# Mutations in a minibinder against the ATP synthase epsilon chain

The binder covered a largely hydrophobic face of the ATP synthase epsilon chain from Aquifex aeolicus, formed by β-strands and adjoining loops and bordered by charged residues. The starting design was a 94-residue helical minibinder that laid its first two helices across this surface.

Target sequence: MIQVEIVSPQGMVYSGEVESVNVPTVEGEVGILENHMYLMTLLKPGLVYFNGDDKNGIAVTYGVLDVTPQKVLILAEEAYEVGKLPPASKLKEEFEEAVKKMATAQTMEELKEWEKEAEKARTLLELVEKYR

Starting binder sequence: SNETPDERRARLLSELKILLGVVQTLIALLAIAAPQPLPVFRELFGRAKEVLASIQARIAEVGETPEHKTTIEAIRANLKILERNLDEAERAAQ

Here is the predicted structure of the unmutated complex.
């Protein structure tokens, strides 16, 4: 069993012991099992899921994955149990706004910032629609 | 592994960029959590300092060549900014 904590600035979203956890990262989806080594990397939007059950879990946005022998710590800007995701209408609005901002971006930095917002909104929307 | 010296250097530079992103993200999360962060966020100041030290060690491992000098200088400049921002976030979390 491995200890997993998922935390946002607003509070703890998950704390428990599991056989495995899968985490969406910039280096791809990472599967973590007992006796893993140290790992620290960046999250990307997606589903954190446990024990191979990719139909349940915790949706996360951008953040950090910090793996130690003692625990797996997932620090996300936003994290939601899949049943508590924002409404699809709000996520569609956020996606459309981000896409509009991309179309009017004047710098590469601005464009990349809005691309990240679009990816976040799109990914959360896909999860909401999957679990409705 | 059988990677060439150029492939090794590219891998190390990619790892450095990820670690810089980690520190930047940790600082952003700490700033959002202030002034009353959960205990787990308070531990992050120490972790961020450890990552900064790891970045400095990895810069030495990459080595300075004329080809990568500008990239290494940019990384060092970013480190100074991140150290300053981390100190500011730590003070804000008191």

All structures and binding changes came from a model's predictions of the interface, not from measurement. Each design introduced binder mutations into the current lead, which was initially the starting sequence.

## 1. V22I

Binder Val22, in helix 1, sat against target Met40, Thr41, Leu42 and Val64. Per the model, binding after V22I moved neither up nor down, and the lead stood. Isoleucine lost target Val64 while binder Thr25 gained target Leu42, suggesting that packing was merely redistributed.

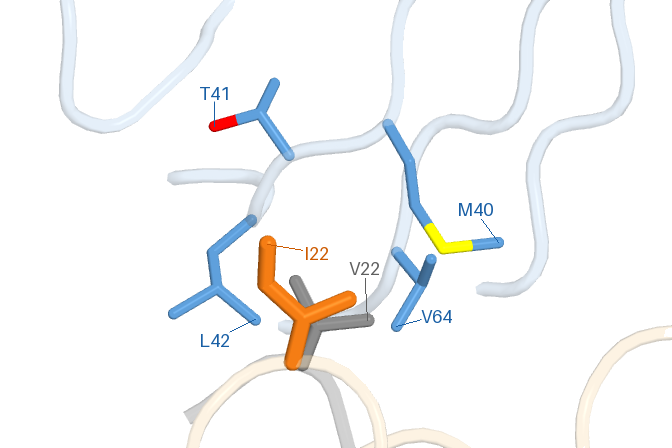
V22I, with the old side chain in gray, the new one in orange, and target Met40, Thr41, Leu42 and Val64 in blue. These views use one predicted model apiece and draw its polar contacts as dashes; the text goes by what most predictions agree on, which may be fewer bonds.

## 2. V22F/F41N

This design changed binder Val22 again, along with Phe41 in helix 2, which touched target Val7, Ser8 and Pro9. The pair reduced predicted binding relative to the current lead and was dropped. Phe22 traded target Thr41 and Leu42 for Asp66, and Asn41 made no lasting contact. Either loss of nonpolar packing could have been responsible.

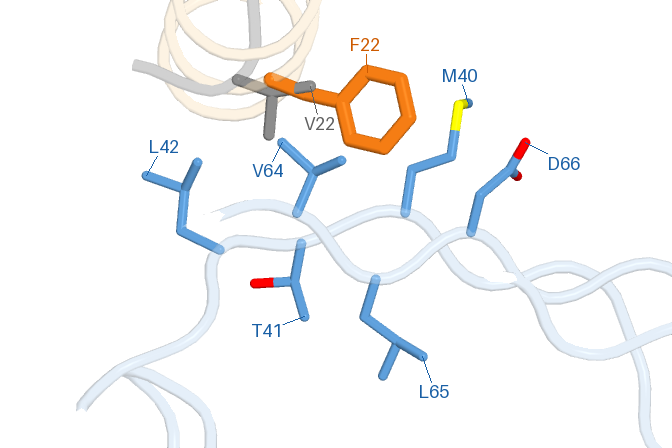
V22F near target Met40, Thr41, Leu42, Val64 and Asp66.

## 3. L29F/I32V

In binder helix 1, Leu29 contacted target Pro9, Leu75 and Glu77, and Ile32 also met that proline. In the modelled complex, L29F/I32V bound as favorably as the current lead and was not kept. Phe29 gained target Val7 and Ser8 but lost Glu77, possibly an even exchange, while Val32 stayed on the proline.

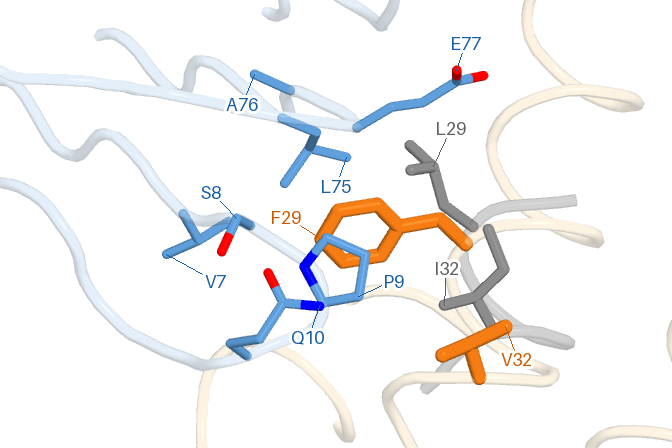
L29F/I32V near target Val7, Ser8, Pro9, Leu75 and Glu77.

## 4. E43D

Binder Glu43, in helix 2, only grazed target Lys71. For predicted binding, E43D was inconsequential, leaving the lead in place. The shorter aspartate held no stable contact, but there had probably been little to lose.

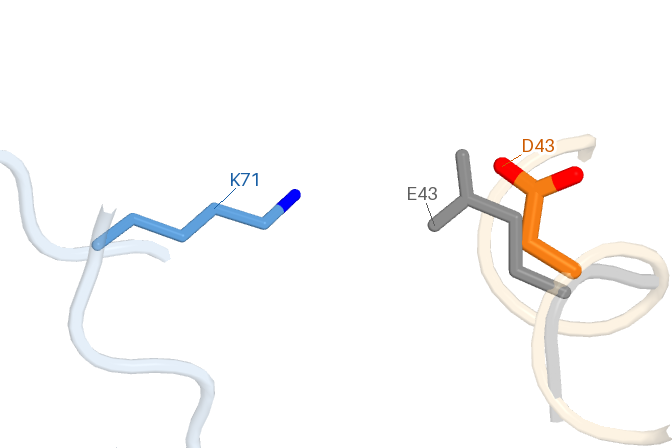
E43D near target Lys71.

## 5. L38Q/E43R

Binder Leu38, in helix 2, rested on target Gly11, and Glu43 lay near target Lys71. L38Q/E43R appeared neutral in the prediction and was set aside. Gln38 only brushed the target. Arg43 formed a salt bridge with target Glu5 but approached the positive Lys71, so attraction and repulsion may have cancelled.

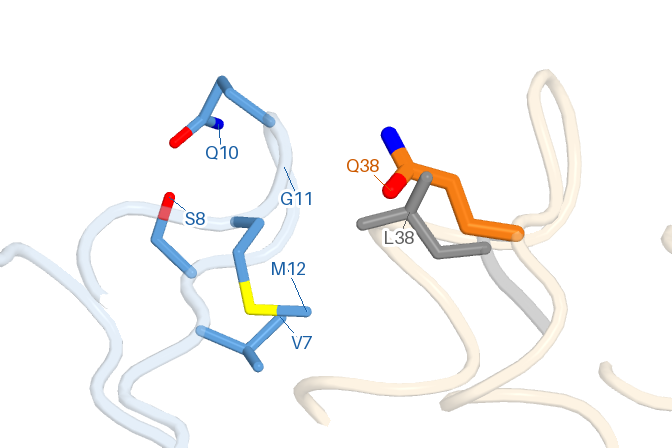
L38Q near target Gln10, Gly11 and Met12.

## 6. I32L

Binder Ile32 leaned on target Pro9 from the end of helix 1. Per the model, binding after I32L probably moved downward, and the lead was retained. Leucine still reached the proline, but binder Ala33 and Phe41 no longer did, suggesting that the altered branching disturbed the fit around it.

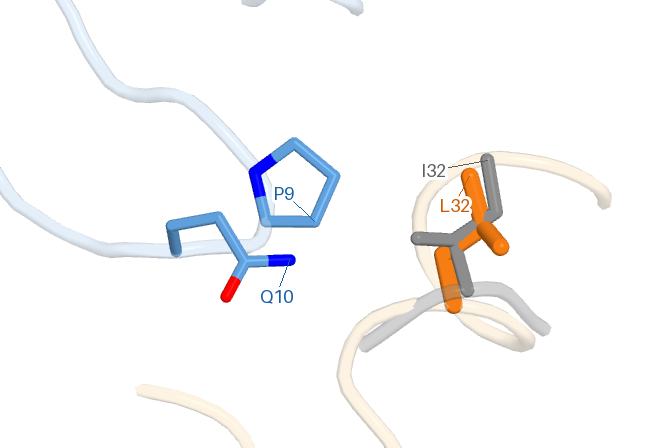
I32L near target Pro9 and Gln10.

## 7. G21Y/L26I

In binder helix 1, Gly21 scarcely reached target Leu42, and Leu26 contacted target Val64. G21Y/L26I did essentially nothing to predicted binding and was not adopted. Tyr21 settled against target Leu42 while Ile26 made only marginal contacts, so a gain may have offset a loss.

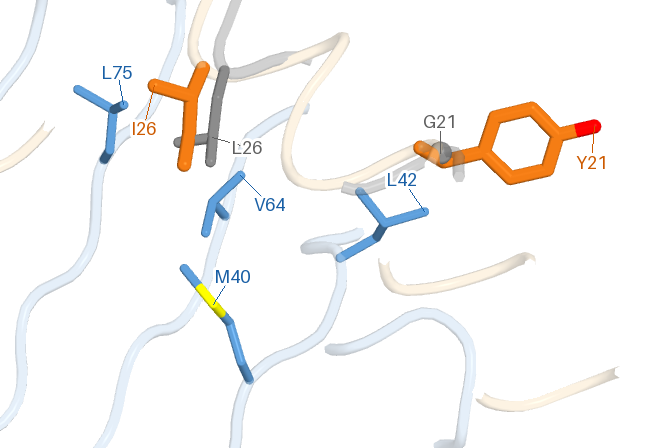
G21Y/L26I near target Met40, Leu42, Val64 and Leu75.

## 8. V40I

Binder Val40, in helix 2, lay against target Val7 and Leu73. In the computed complex, the V40I variant bound as favorably as the current lead, which stood. Isoleucine kept the same partners, so its extra methyl group apparently added little.

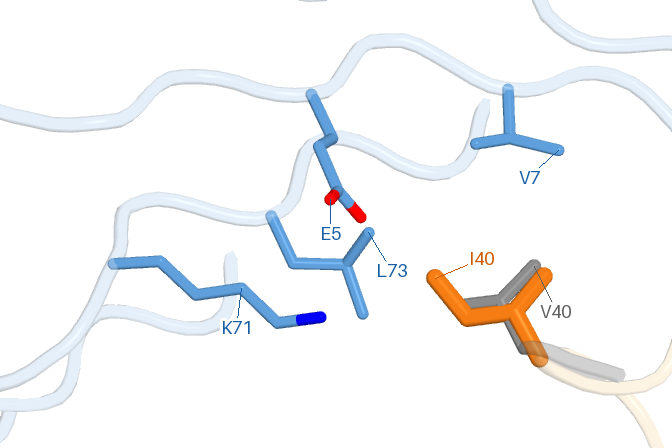
V40I near target Glu5, Val7, Lys71 and Leu73.

## 9. L29F

Binder Leu29, which touched target Pro9, Leu75 and Glu77, was now mutated alone. L29F was inconsequential for predicted binding and was not carried forward. As in design 3, the ring gained target Val7 and Ser8 and lost Glu77, while binder Phe41 lost target Pro9. These changes plausibly balanced out.

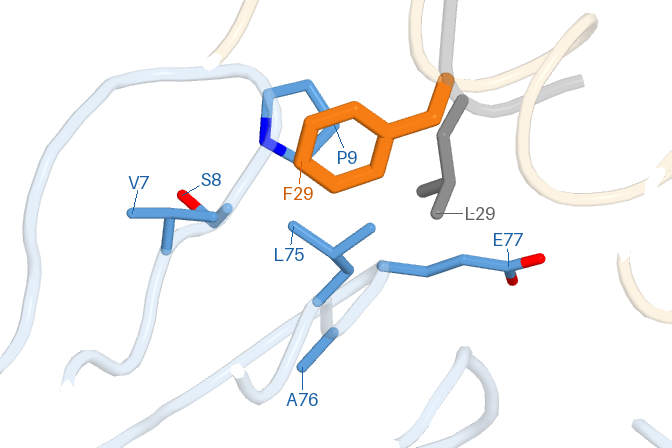
L29F near target Val7, Ser8, Pro9, Leu75 and Glu77.

## 10. L86I

Binder Leu86, in helix 3, had no persistent contact with the target. L86I appeared neutral in the model, and the lead was unchanged. Isoleucine likewise stayed off the interface, although the pose shifted and exchanged some contacts elsewhere.

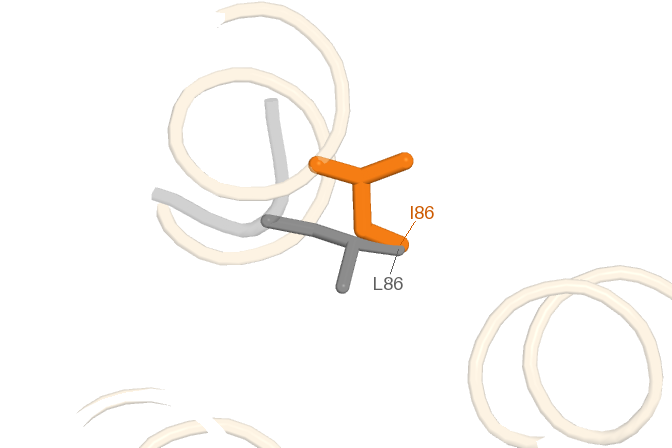
L86I, with the old binder overlaid on the new pose and no target residue close enough to draw.

## 11. L29W

Binder Leu29, beside target Pro9, Leu75 and Glu77, was next replaced with tryptophan. Per the model, binding moved upward, and L29W became the current lead. Trp29 kept those partners, added target Val7, Ser8 and Ala76, and hydrogen-bonded to the Ala76 backbone as the pose shifted. The indole's larger surface and NH donor may explain a gain that phenylalanine had not delivered.

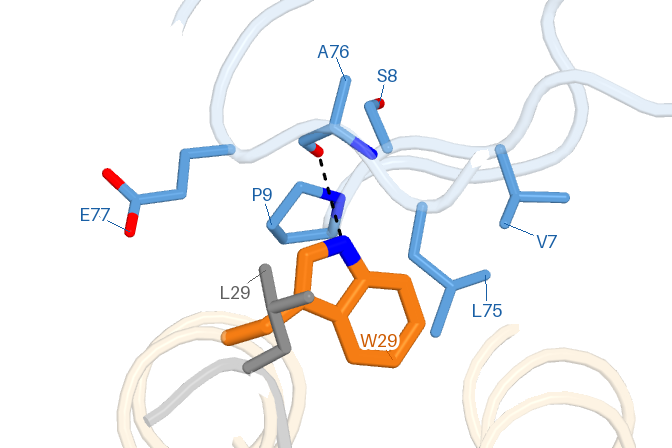
L29W near target Val7, Ser8, Pro9, Leu75, Ala76 and Glu77.

## 12. G21I

Binder Gly21 still made only glancing contact with target Leu42. G21I greatly reduced predicted binding relative to the current lead and was discarded. Ile21 engaged that leucine, but the pose moved, separating binder Ile18 from target Glu27 and Thr41, and binder Val22 from target Val64. Because tyrosine had been tolerated in design 7, β-branching or the lead's altered pose seemed a likelier cause than size alone.

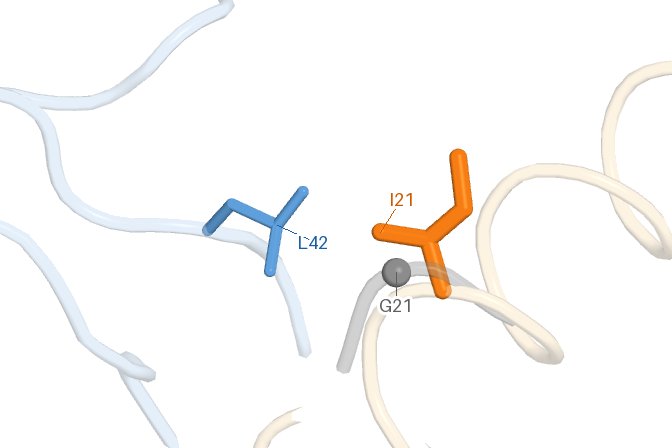
G21I near target Leu42.

## 13. V51Y

In the current lead, binder Val51 in helix 2 touched target Leu75. In the modelled complex, V51Y bound far less favorably and was rejected. Tyr51 met target Met40 and hydrogen-bonded to Asp66, but the binder shifted, and its Ile18 and Val22 lost contacts. Accommodating the large ring may have pulled helix 1 out of position.

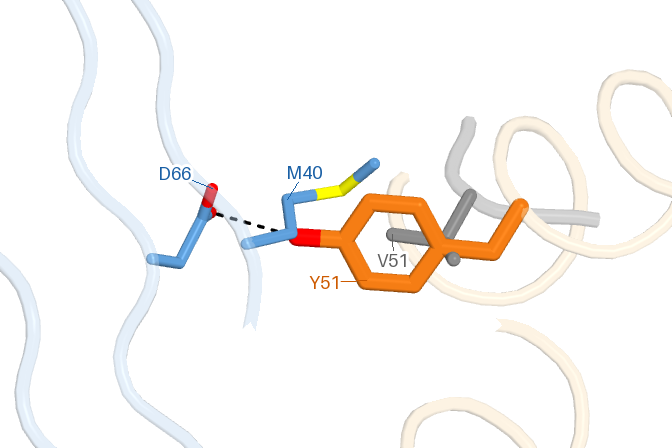
V51Y near target Met40 and Asp66, with the old binder overlaid on the new pose.

## 14. G46E

Binder Gly46, in helix 2, made no consistent target contact. For predicted binding, G46E was beneficial, and it joined L29W in the current lead. Glu46 also stayed clear of the target, so its own contacts did not explain the gain, though replacing glycine may have steadied the helix.

In the shifted pose, binder Ala34 formed a backbone-to-backbone hydrogen bond with target Pro9 and touched Gln10. Binder Trp29 lost its hydrogen bond and its contacts with target Val7 and Ser8.

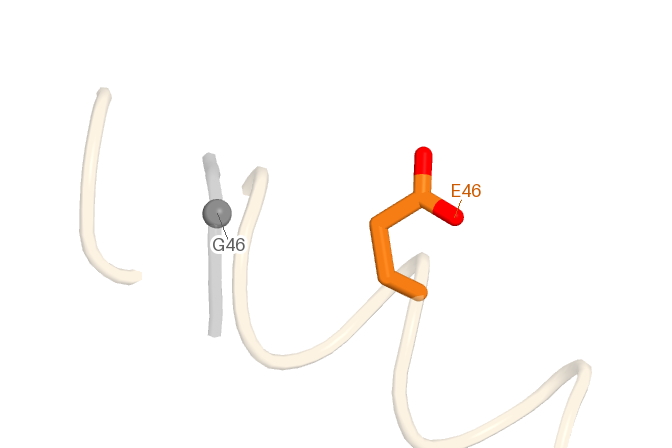
G46E, with the old binder overlaid on the new pose and no target residue within drawing range.

## 15. W29F/P37M

Binder Trp29 now contacted target Pro9, Tyr62, Leu75 and Glu77, while Pro37, early in binder helix 2, touched target Pro9, Gln10 and Gly11. W29F/P37M appeared to boost predicted binding slightly, and the design became the current lead.

Phe29 exchanged target Tyr62 for Gly63 and Ala76, Met37 additionally reached target Val7, and binder Gln36 hydrogen-bonded to the target Gln10 backbone. A closer fit around this loop may have helped, but neither mutation was tested alone on this background.

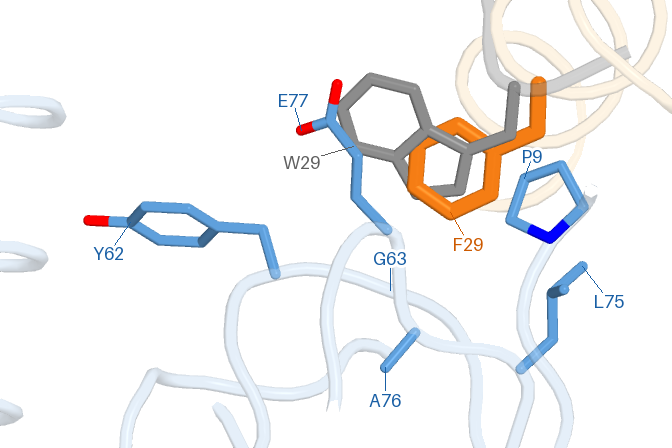
W29F near target Pro9, Tyr62, Gly63, Leu75, Ala76 and Glu77.

## 16. G21L

Binder Gly21 remained just within reach of target Leu42. Per the model, binding after G21L moved neither up nor down, so glycine stayed. Leu21 rested against that residue, while binder Thr25 lost target Gly63. The contrast with isoleucine was consistent with a cost of β-branching, although the backgrounds differed.

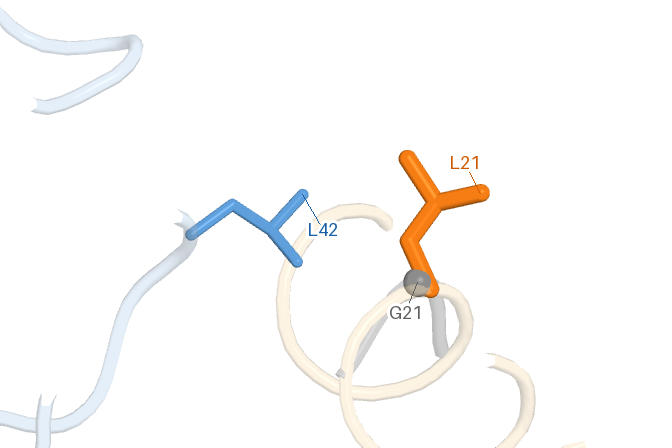
G21L near target Leu42.

## The resulting binder

The best overall was design 15, which carried L29F/P37M/G46E relative to the start. It was predicted to bind far better than the starting design, with a confidently modelled interface.

Final binder sequence: SNETPDERRARLLSELKILLGVVQTLIAFLAIAAPQMLPVFRELFERAKEVLASIQARIAEVGETPEHKTTIEAIRANLKILERNLDEAERAAQ

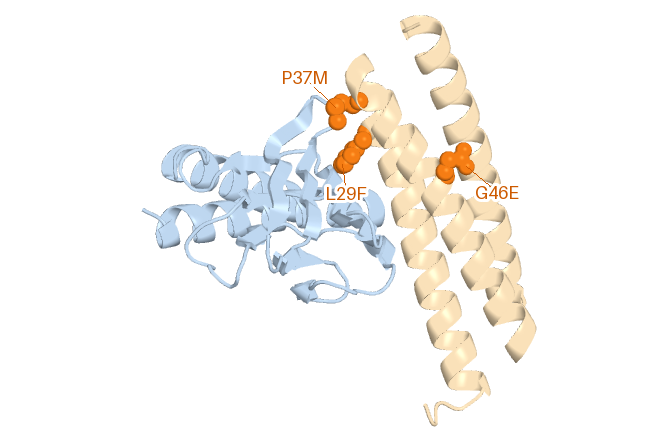
The final complex, with the target in pale blue, the binder in pale orange and the L29F/P37M/G46E side chains as orange spheres.

## What the predictions favored

The predictions favored nonpolar side chains across the target's strands. Binder Val22, Ala48 and Val51 covered target Met40, while binder Val40, Phe41 and Leu44 covered target Leu73 and Leu75. Binder Ile18 met target Glu27 and Thr41, and binder Thr25 met target Gly63 and Val64. At the rim, binder Arg47 and Glu43 formed salt bridges with target Asp66 and Lys71, respectively, although position 43 had tolerated changes earlier.

The gains accompanied new contacts around the target's Pro9 loop. The favored arrangement there combined an aromatic residue at binder position 29 with Ile32, Met37 and hydrogen bonds to the loop backbone. Tryptophan helped alone, whereas phenylalanine featured in a gain only alongside Met37 and Glu46. Away from the interface, glutamate was preferred to glycine at binder position 46.

The predictions argued most strongly against isoleucine at binder position 21 and tyrosine at 51, both of which made local contacts but shifted the pose. They also disfavored the V22F/F41N pair and, less certainly, leucine at 32.